Our target is a glutathione peroxidase from Bacillariophyta, the diatoms, and the chain used here may be only one domain of it. Enzymes of this family reduce peroxides.

The target chain reads: MIRSLLLLVAYLATSAMAFSKASFYDLSATRSDGSIQSMEDCKGKVVYATNVASRLTRREYDQMKQLGERWGDDLMILAFPSMEFGGQEFSDDAEIQAFAEKQGFPGVLLKLGNVLGSDAPKVWQHLKTETGADDPDWNFQGKFLVDKEGTVSVPGDDLESDIAALM

Let me walk you around the site. One side is a greasy helix near the start of the chain, with Leu5, Leu6, Leu8, Val9, Leu12, Ala13, Ala16 and Phe19. Next comes a more polar stretch, Lys128 to Thr131, running into a loop with Gly132 and Asp134. Then there are strand residues, Asp147 and Thr151 to Ser153, and finally a helix that offers Ser161, Asp162, Ala165 and Leu166. So a binder meets oily surface at one end and scattered acids at the other.

The binder is a minibinder of 81 residues, built from three helices, and this is our first template: MAFVNAVMEHLKPELRAEFKKKAKEIYKEMNKDLMAFKRLRAELEKLGIPTSGISRKIIEKIKEKAQKKLIELAEKFLKKQ

Helix 2 does most of the work. Its Lys24 pairs with the target's Asp134, Lys38 and Arg41 with Asp147, and Arg39 with Asp162. Tyr27 and Met30 lie against Phe19 and Thr131, while Met35 touches Ser153 and Asp162. From helix 3, Lys63 forms a salt bridge with Glu130. In each round, one or more swaps go onto the template, and the result replaces it only if it is predicted to bind better. Keep in mind that the structures and the verdicts alike are computed: each call on binding is a prediction resting on a modelled interface, not a measurement.

The first round combines four swaps: Met35→Arg, Arg39→Asn, Lys63→Ile and Lys79→Val. In this variant, the bond with the target is predicted to be far weaker than in the template, which stays as it is. In the template, Met35 rests on Ser153 and Asp162, Arg39 holds Ser161 and Asp162, and Lys63 pairs with Glu130; Lys79 has no steady contact. The variant has no reliably placed interface, so we can't read its new contacts. One likely cost is at 63, where isoleucine has no charge to offer Glu130, but four swaps together don't let us assign blame.

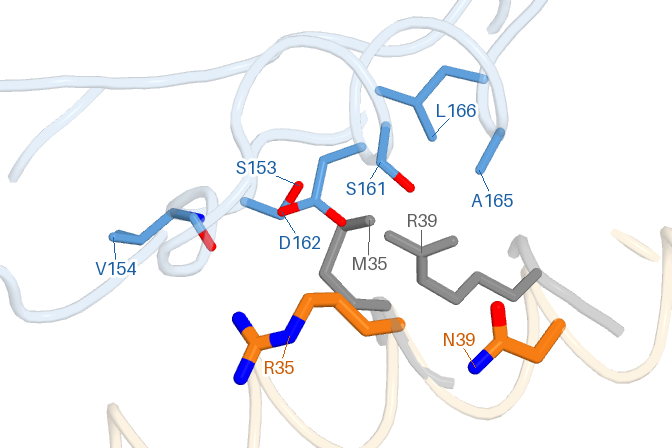
Close-up of Met35→Arg and Arg39→Asn, with the variant laid onto the earlier design's pose; old side chains are gray, new ones orange, and target residues, including Ser153, Ser161, Asp162 and Ala165, blue. These views use one predicted model apiece and draw its polar contacts as dashes; the text goes by what most predictions agree on, which may be fewer bonds.

Next round: Tyr27→Phe, Lys63→Ile and Ala66→Gln. Per the model, this trio probably lowers affinity for the target, and by a lot, so the template is unchanged. Before the swaps, Tyr27 lies against Phe19, Thr131 and Gly132, Lys63 touches Phe19 and pairs with Glu130, and Ala66 also meets Phe19. Afterwards the model can't settle on a docked arrangement. Isoleucine at 63 again gives up a charge facing an acid, which may contribute, though the three swaps are not separated here.

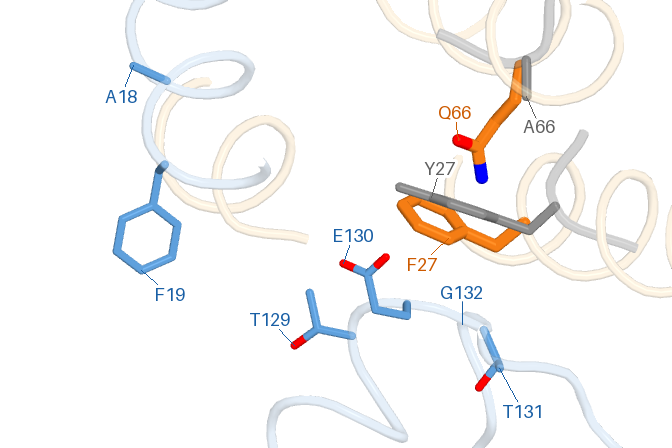
Close-up of Tyr27→Phe and Ala66→Gln, with target residues Phe19, Glu130, Thr131 and Gly132 among those drawn.

The third round takes Met1→Gly, His10→Glu and Tyr27→Phe. The predicted call: no real difference, so the template stays. Met1 used to touch Gly132, and glycine there touches nothing steadily. Glu10 picks up Leu8, where His10 had no steady partner, and binder Ala42 loses its contact with Ala165. Phe27, meanwhile, keeps all three of tyrosine's neighbours: Phe19, Thr131 and Gly132. That makes sense if the aromatic ring, present in both residues, supplies most of the packing. It also means that Phe27 is tolerated in at least this company.

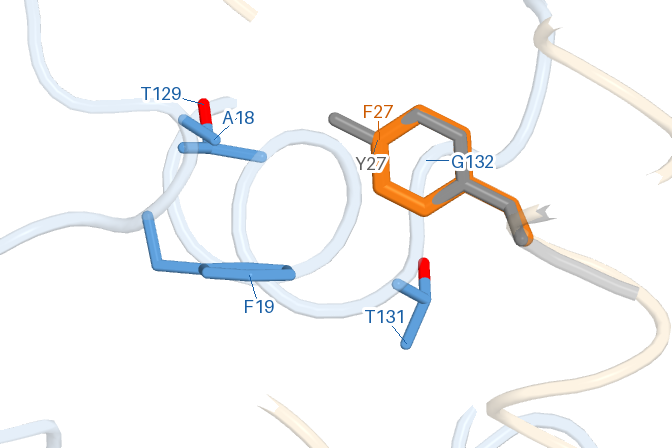
Close-up of Tyr27→Phe beside target residues Phe19, Thr129, Thr131 and Gly132.

Now a round with Met1→Leu, Met35→Arg, Leu70→Met and Leu78→Met. In this variant, the bond with the target is modelled as weaker than in the template, which we keep. Met1 touches Gly132 in the template and Met35 covers Ser153 and Asp162, whereas Leu70 only grazes Ala18 and Leu78 has no steady contact. The variant's own interface is too uncertain to interpret. An arginine near Asp162 looks reasonable on charge alone, so the contacts don't explain this loss.

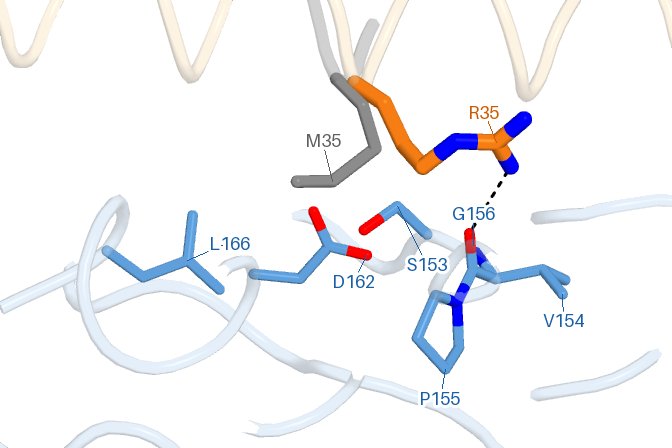
Close-up of Met35→Arg, with target residues Ser153, Val154, Asp162 and Leu166 among those drawn.

This round makes the swaps Lys24→Thr, Glu75→Ile and Lys79→Gln. Per the model, the set probably boosts affinity for the target, and it becomes the new template. At 24 we actually lose something: the salt bridge with Asp134 goes, and threonine hardly reaches that residue. On helix 3, though, Ile75 now sits against Leu6 and Val9, where Glu75 had no steady contact, and Gln79 meets Leu5. Binder Asn31 also gains a side-chain hydrogen bond to the backbone of Val154. A plausible reason is that a greasy side chain suits this oily helix better than a charged one, but the gain belongs to the group.

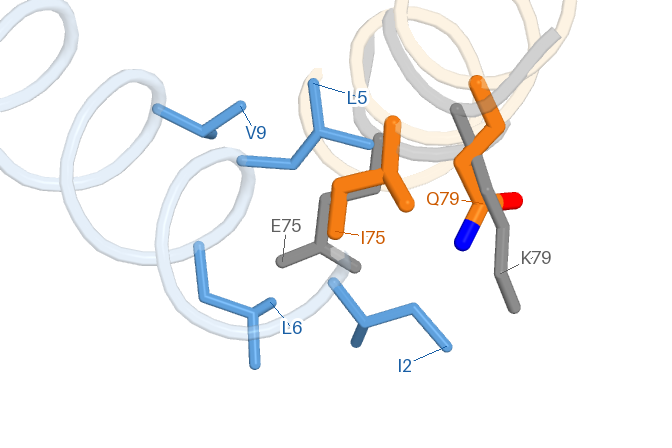
Close-up of Glu75→Ile and Lys79→Gln against target residues Leu5, Leu6 and Val9.

With Thr24, Ile75 and Gln79 on board, the next round tries Met30→Ile, Met35→Gly, Arg39→Ala and Leu78→Ile. The model's call: much worse, and the template holds. Here Met30 touches Phe19 and Thr131, Met35 covers Ser153 and Asp162, Arg39 holds Ser161 and Asp162, and Leu78 rests on Leu5. None of the replacements can be placed with confidence. Glycine and alanine are much smaller than what they replace, so lost reach at 35 and 39 may be part of the story.

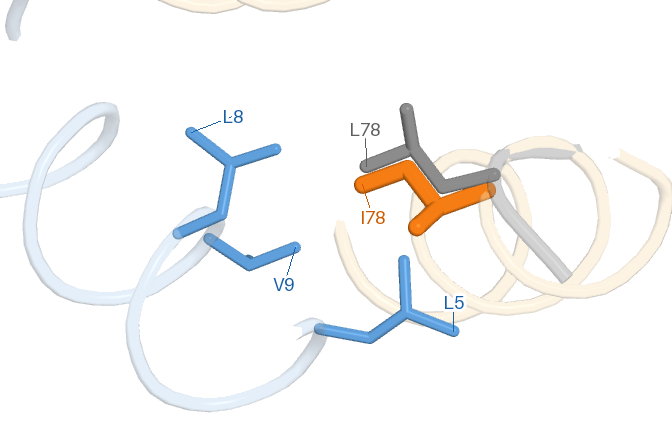
Close-up of Leu78→Ile near target residues Leu5, Leu8 and Val9, with the variant laid onto the earlier design's pose.

Then comes a round of Arg39→Gln, Arg41→Lys and Lys63→Arg. In this variant, the bond with the target is expected to be far weaker than in the template, so nothing is carried forward. The template's Arg39 binds Ser161 and Asp162, Arg41 forms salt bridges with Asp147 and Glu149, and Lys63 pairs with Glu130. The swaps at 41 and 63 keep their positive charge, yet no trustworthy interface comes back. The old contacts don't account for so large a drop.

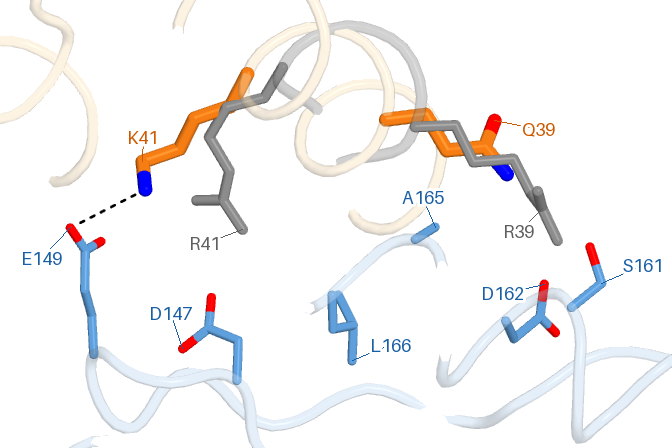
Close-up of Arg39→Gln and Arg41→Lys, with target residues Asp147, Glu149, Ser161 and Asp162 among those drawn.

The following round has Met8→Lys, Lys38→Arg, Ile71→Asn and Gln79→Glu. Per the model, this combination probably lowers affinity for the target, again heavily, and the template remains. Lys38 is a busy residue: a salt bridge with Asp147, a hydrogen bond to the backbone of Thr151, and packing against Leu166. Ile71 brushes Val9, Gln79 meets Leu5, and Met8 has no steady partner. The new contacts are unreadable. Polar asparagine and charged glutamate look like poor company for that oily helix, which is a possible reason but not an isolated one.

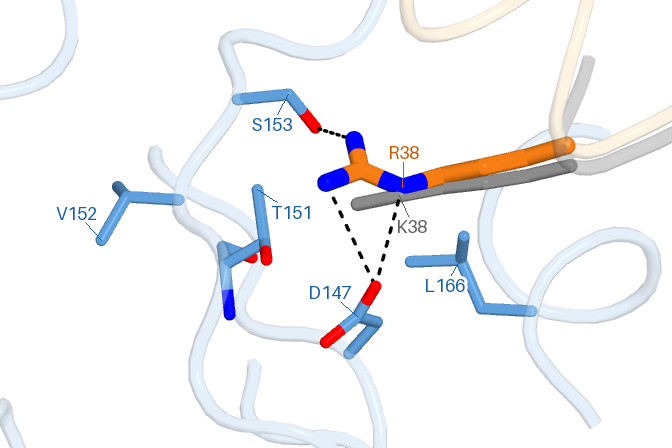
Close-up of Lys38→Arg, with target residues Asp147, Thr151, Val152 and Leu166 among those drawn.

Another four-swap round: Asn31→Ser, Leu34→Glu, Lys38→Leu and Ala66→Arg. The call, as a prediction, is far worse, and the template stays put. Asn31 hydrogen-bonds to the backbones of Thr131 and Val154, Leu34 just reaches Val152, and Ala66 no longer has a steady contact. Lys38 keeps its grip on Asp147 and Thr151 until the swap, after which no dependable arrangement emerges. Leucine at 38 can neither pair with nor hydrogen-bond to Asp147 through its side chain, so that may hurt, alongside whatever the other three do.

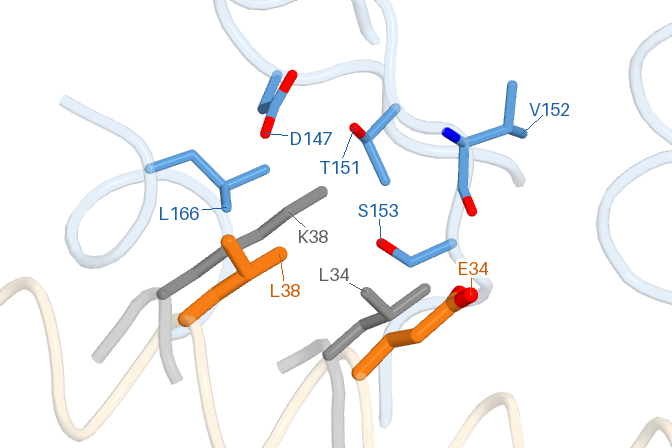
Close-up of Lys38→Leu and Leu34→Glu near target residues Asp147, Thr151, Val152 and Leu166.

Now Lys20→Glu, Met30→Leu, Asn31→Asp and Lys38→Arg go in together. In this variant, the bond with the target is predicted to be much weaker than in the template, and we don't adopt it. Lys20 forms a salt bridge with Asp134 in the template, Met30 touches Phe19 and Thr131, and Asn31 and Lys38 make the bonds we have just met. The variant's contacts can't be trusted. At 20, glutamate would set a negative charge facing a negative one, a likely penalty within a mixed set.

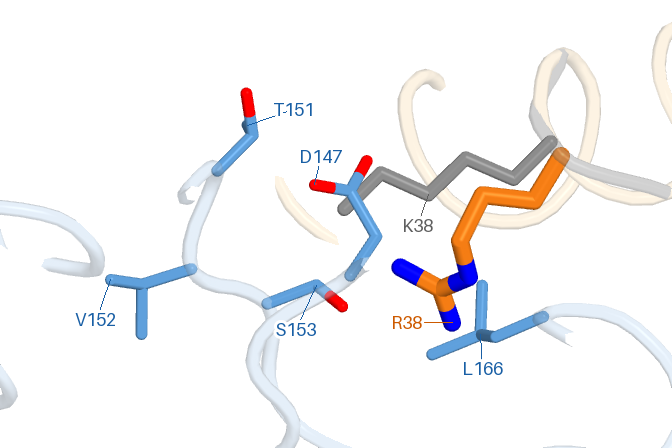
Close-up of Lys38→Arg, with the variant laid onto the earlier design's pose and target residues Asp147, Thr151, Ser153 and Leu166 among those drawn.

This round stays on helix 3: Ile59→Ser, Lys63→Val, Ala66→Tyr and Gln67→Trp. Per the model, the four probably lower affinity for the target by a wide margin, so the template is kept. Ile59 rests on Thr151, Lys63 pairs with Glu130 and touches Phe19, and Gln67 lies against Ala18; Ala66 has no steady contact. No clear interface survives in the model. Valine, like isoleucine earlier, leaves Glu130 without a charged partner at 63, which could be one cost among several.

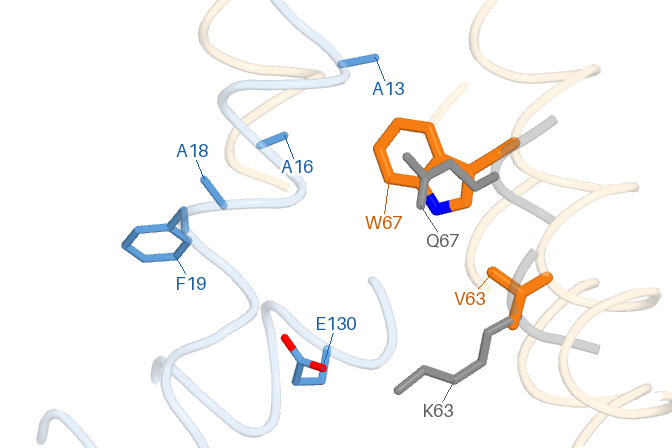
Close-up of Gln67→Trp and Lys63→Val, with target residues Ala16, Ala18, Phe19 and Glu130 among those drawn.

Next is a single swap, Lys38→Tyr. The predicted call: far better, and it becomes the template. Lysine's salt bridge with Asp147 gives way to a hydrogen bond, and the bond to Thr151's backbone goes. In return, Tyr38 packs against Ala165 as well as Leu166. Elsewhere, Phe3 reaches Ala16, Leu34 reaches Thr151, and Lys63 hydrogen-bonds to Thr151, while Tyr27 and Met30 let go of Phe19 and Met30 also leaves Thr131. The likely reason is that a tyrosine can cover greasy neighbours with its ring and still satisfy an acid with its hydroxyl. With only one swap, the credit is clear.

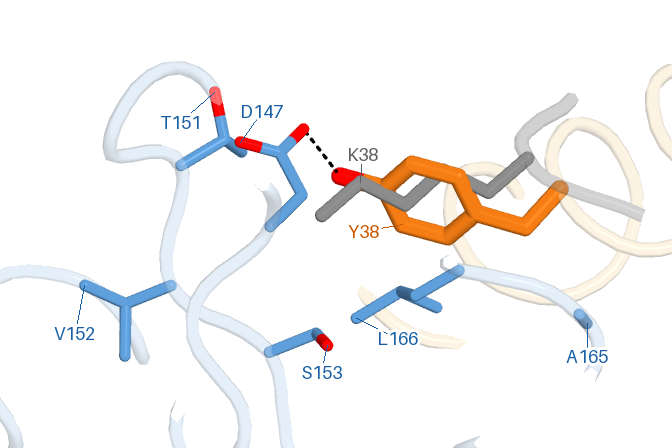
Close-up of Lys38→Tyr against target residues Asp147, Thr151, Ala165 and Leu166.

On that tyrosine template we try Thr24→Lys, Met30→Lys, Arg39→Gln and Gln79→Lys. In this variant, the bond with the target is modelled as stronger than in the template, so all four are carried forward. Lys24 restores the salt bridge with Asp134. Lys30 hydrogen-bonds to the backbone of Glu130, which Met30 hardly touched. Gln39 trades a salt bridge with Asp162 for hydrogen bonds to both Ser161 and Asp162, plus contact with Ala165, and Lys79 still meets Leu5. Phe3 adds Val9, His10 adds Leu12 and Asn31 adds Ser153. Extra polar partners fit the gain, though we can't divide it among the swaps. Notice that Gln39 was also in a losing set earlier, so its company matters.

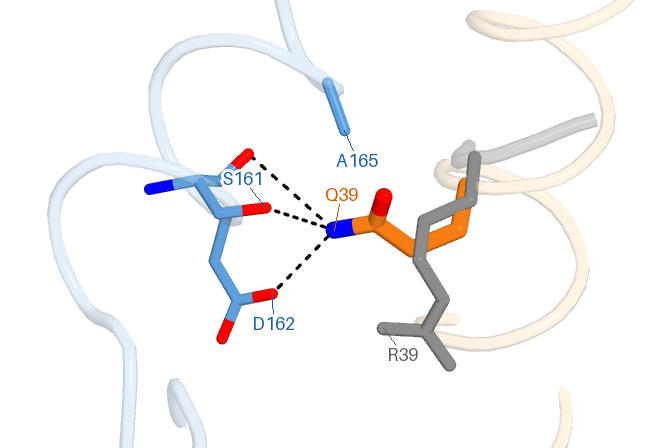
Close-up of Arg39→Gln with target residues Ser161, Asp162 and Ala165.

The next round is Lys24→Val, Asn31→His and Arg41→Glu. Per the model, these probably lower affinity for the target, and by a large amount, so the template is unchanged. Lys24 has its salt bridge with Asp134, Asn31 touches Ser153 and bonds to Val154's backbone, and Arg41 now bonds to the backbone of Ala165. The model offers no firm replacement for any of these. Reversing the charge at 41, on a site that holds Asp147 and Glu149, is a plausible problem, but it isn't tested alone.

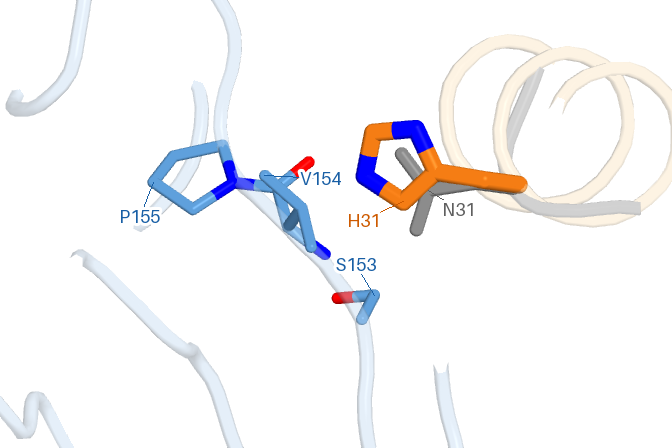
Close-up of Asn31→His near target residues Ser153, Val154 and Pro155, with the variant laid onto the earlier design's pose.

A small one now, Ala2→Val. The model's call: no real difference, and the template stays. Ala2 sits against Phe19; Val2 keeps that contact and adds Ala16. Both side chains are small and nonpolar, so it's reasonable that little changes.

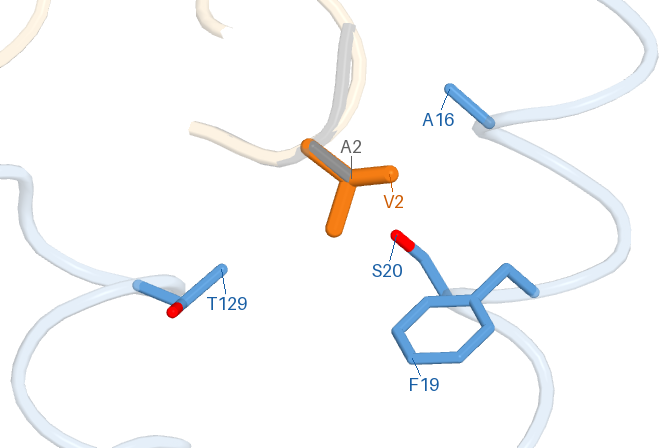
Close-up of Ala2→Val, with target residues Ala16, Phe19 and Thr129 among those drawn.

Another single swap, Ala42→Ser. In this variant, the bond with the target is predicted to be about as strong as in the template, which we retain. Ser42 still rests on Ala165. Lys24 gains a hydrogen bond to the backbone of Gly132, while Tyr38 loses its contact with Ala165. Serine is barely larger than alanine, which may be why the site accepts it.

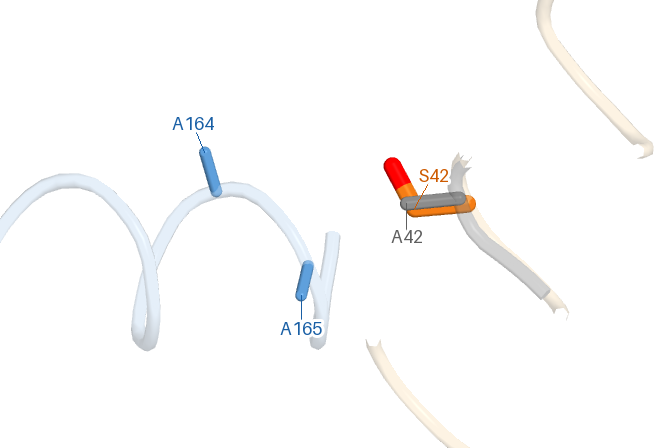
Close-up of Ala42→Ser beside target residues Ala164 and Ala165.

Here the round is Phe3→Trp, His10→Asn, Tyr27→Leu and Arg41→Pro. Per the model, the set probably lowers affinity for the target dramatically, and the template stands. Phe3 nestles among Val9, Leu12, Ala13 and Ala16, His10 touches Leu8 and Leu12, Tyr27 covers Glu130, Thr131 and Gly132, and Arg41 bonds to Ala165's backbone. No usable picture of the variant's contacts comes out. Proline fits badly inside a helix, so position 41 is a reasonable suspect, though only one of four.

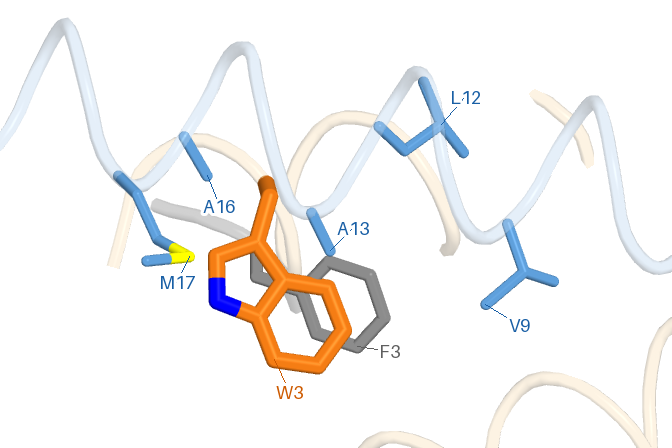
Close-up of Phe3→Trp among target residues Val9, Leu12, Ala13 and Ala16, with the variant laid onto the earlier design's pose.

And this round brings Lys24→His, Tyr38→Arg, Gln39→Leu and Ala42→Tyr. The call, again a prediction: far worse, so the template is kept. Before the swaps, Lys24 pairs with Asp134, Tyr38 holds Asp147 and covers Ala165 and Leu166, Gln39 bonds to Ser161 and Asp162, and Ala42 sits on Ala165. The variant's binding arrangement stays unresolved. Leucine's side chain can't replace Gln39's hydrogen bonds, which may contribute to the loss.

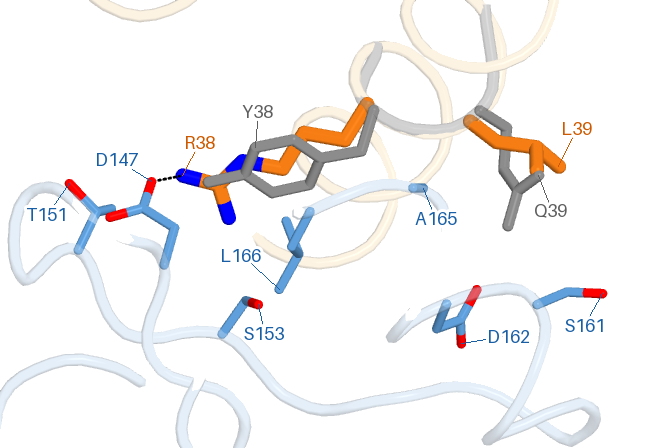
Close-up of Tyr38→Arg and Gln39→Leu, with target residues Asp147, Ser161, Asp162 and Ala165 among those drawn.

That was the last round, and the best design is the template from the Thr24→Lys, Met30→Lys, Arg39→Gln, Gln79→Lys round. It is predicted to bind far better than the starting design. Since 24 and 79 have returned to lysine, it differs from the start at just four positions: Lys30, Tyr38, Gln39 and Ile75.

The final binder reads: MAFVNAVMEHLKPELRAEFKKKAKEIYKEKNKDLMAFYQLRAELEKLGIPTSGISRKIIEKIKEKAQKKLIELAIKFLKKQ

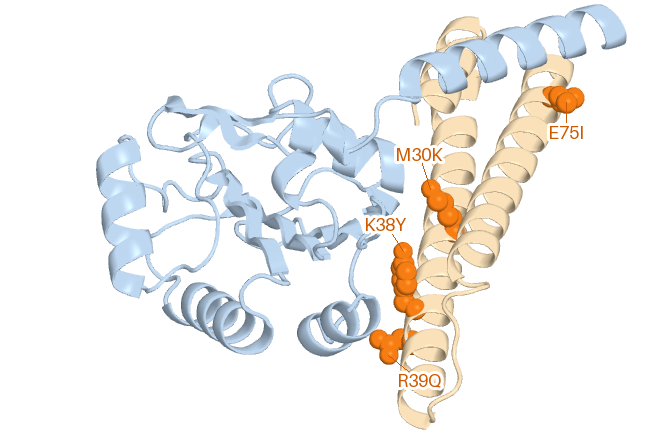
The whole final complex, with the target in pale blue, the binder in pale orange, and the side chains that differ from the start as orange spheres.

So what does this target want from a binder, as far as the predictions go? Start with position 38, the clearest lesson. They favor a tyrosine there, aromatic enough to cover Ala165 and Leu166 and polar enough to hydrogen-bond to Asp147. Arginine and leucine at 38 appear only in losing groups, so they look unpromising rather than excluded.

Around it, the predictions favor polar side chains that meet polar partners: Gln39 for Ser161 and Asp162, Asn31 for Val154's backbone, Lys30 for Glu130's backbone. Lys24 suits Asp134, yet Thr24 sat in an improved design, so that salt bridge helps at most as one part of the whole. Lys63 is worth keeping: isoleucine, valine and arginine there all came in losing sets, although none was tried alone.

Facing the target's oily first helix, the favored choice is greasy: Phe3, Ile71, Ile75 and Leu78. Lys79 works beside Leu5 too, so that edge isn't strictly greasy. At 27, an aromatic ring seems to be what counts, since phenylalanine was tolerated in one set. Positions 2 and 42 accept small changes, to valine and serine, without gaining from them.

What to avoid, with due doubt because these swaps came in groups: acidic residues at 20 or 41, where the target is already negative; proline within helix 2; and polar or acidic residues against the oily helix, though Glu10 did no harm in its set. Above all, the predictions favor changing little at a time. The one single swap that helped taught us more than any of the large sets that failed.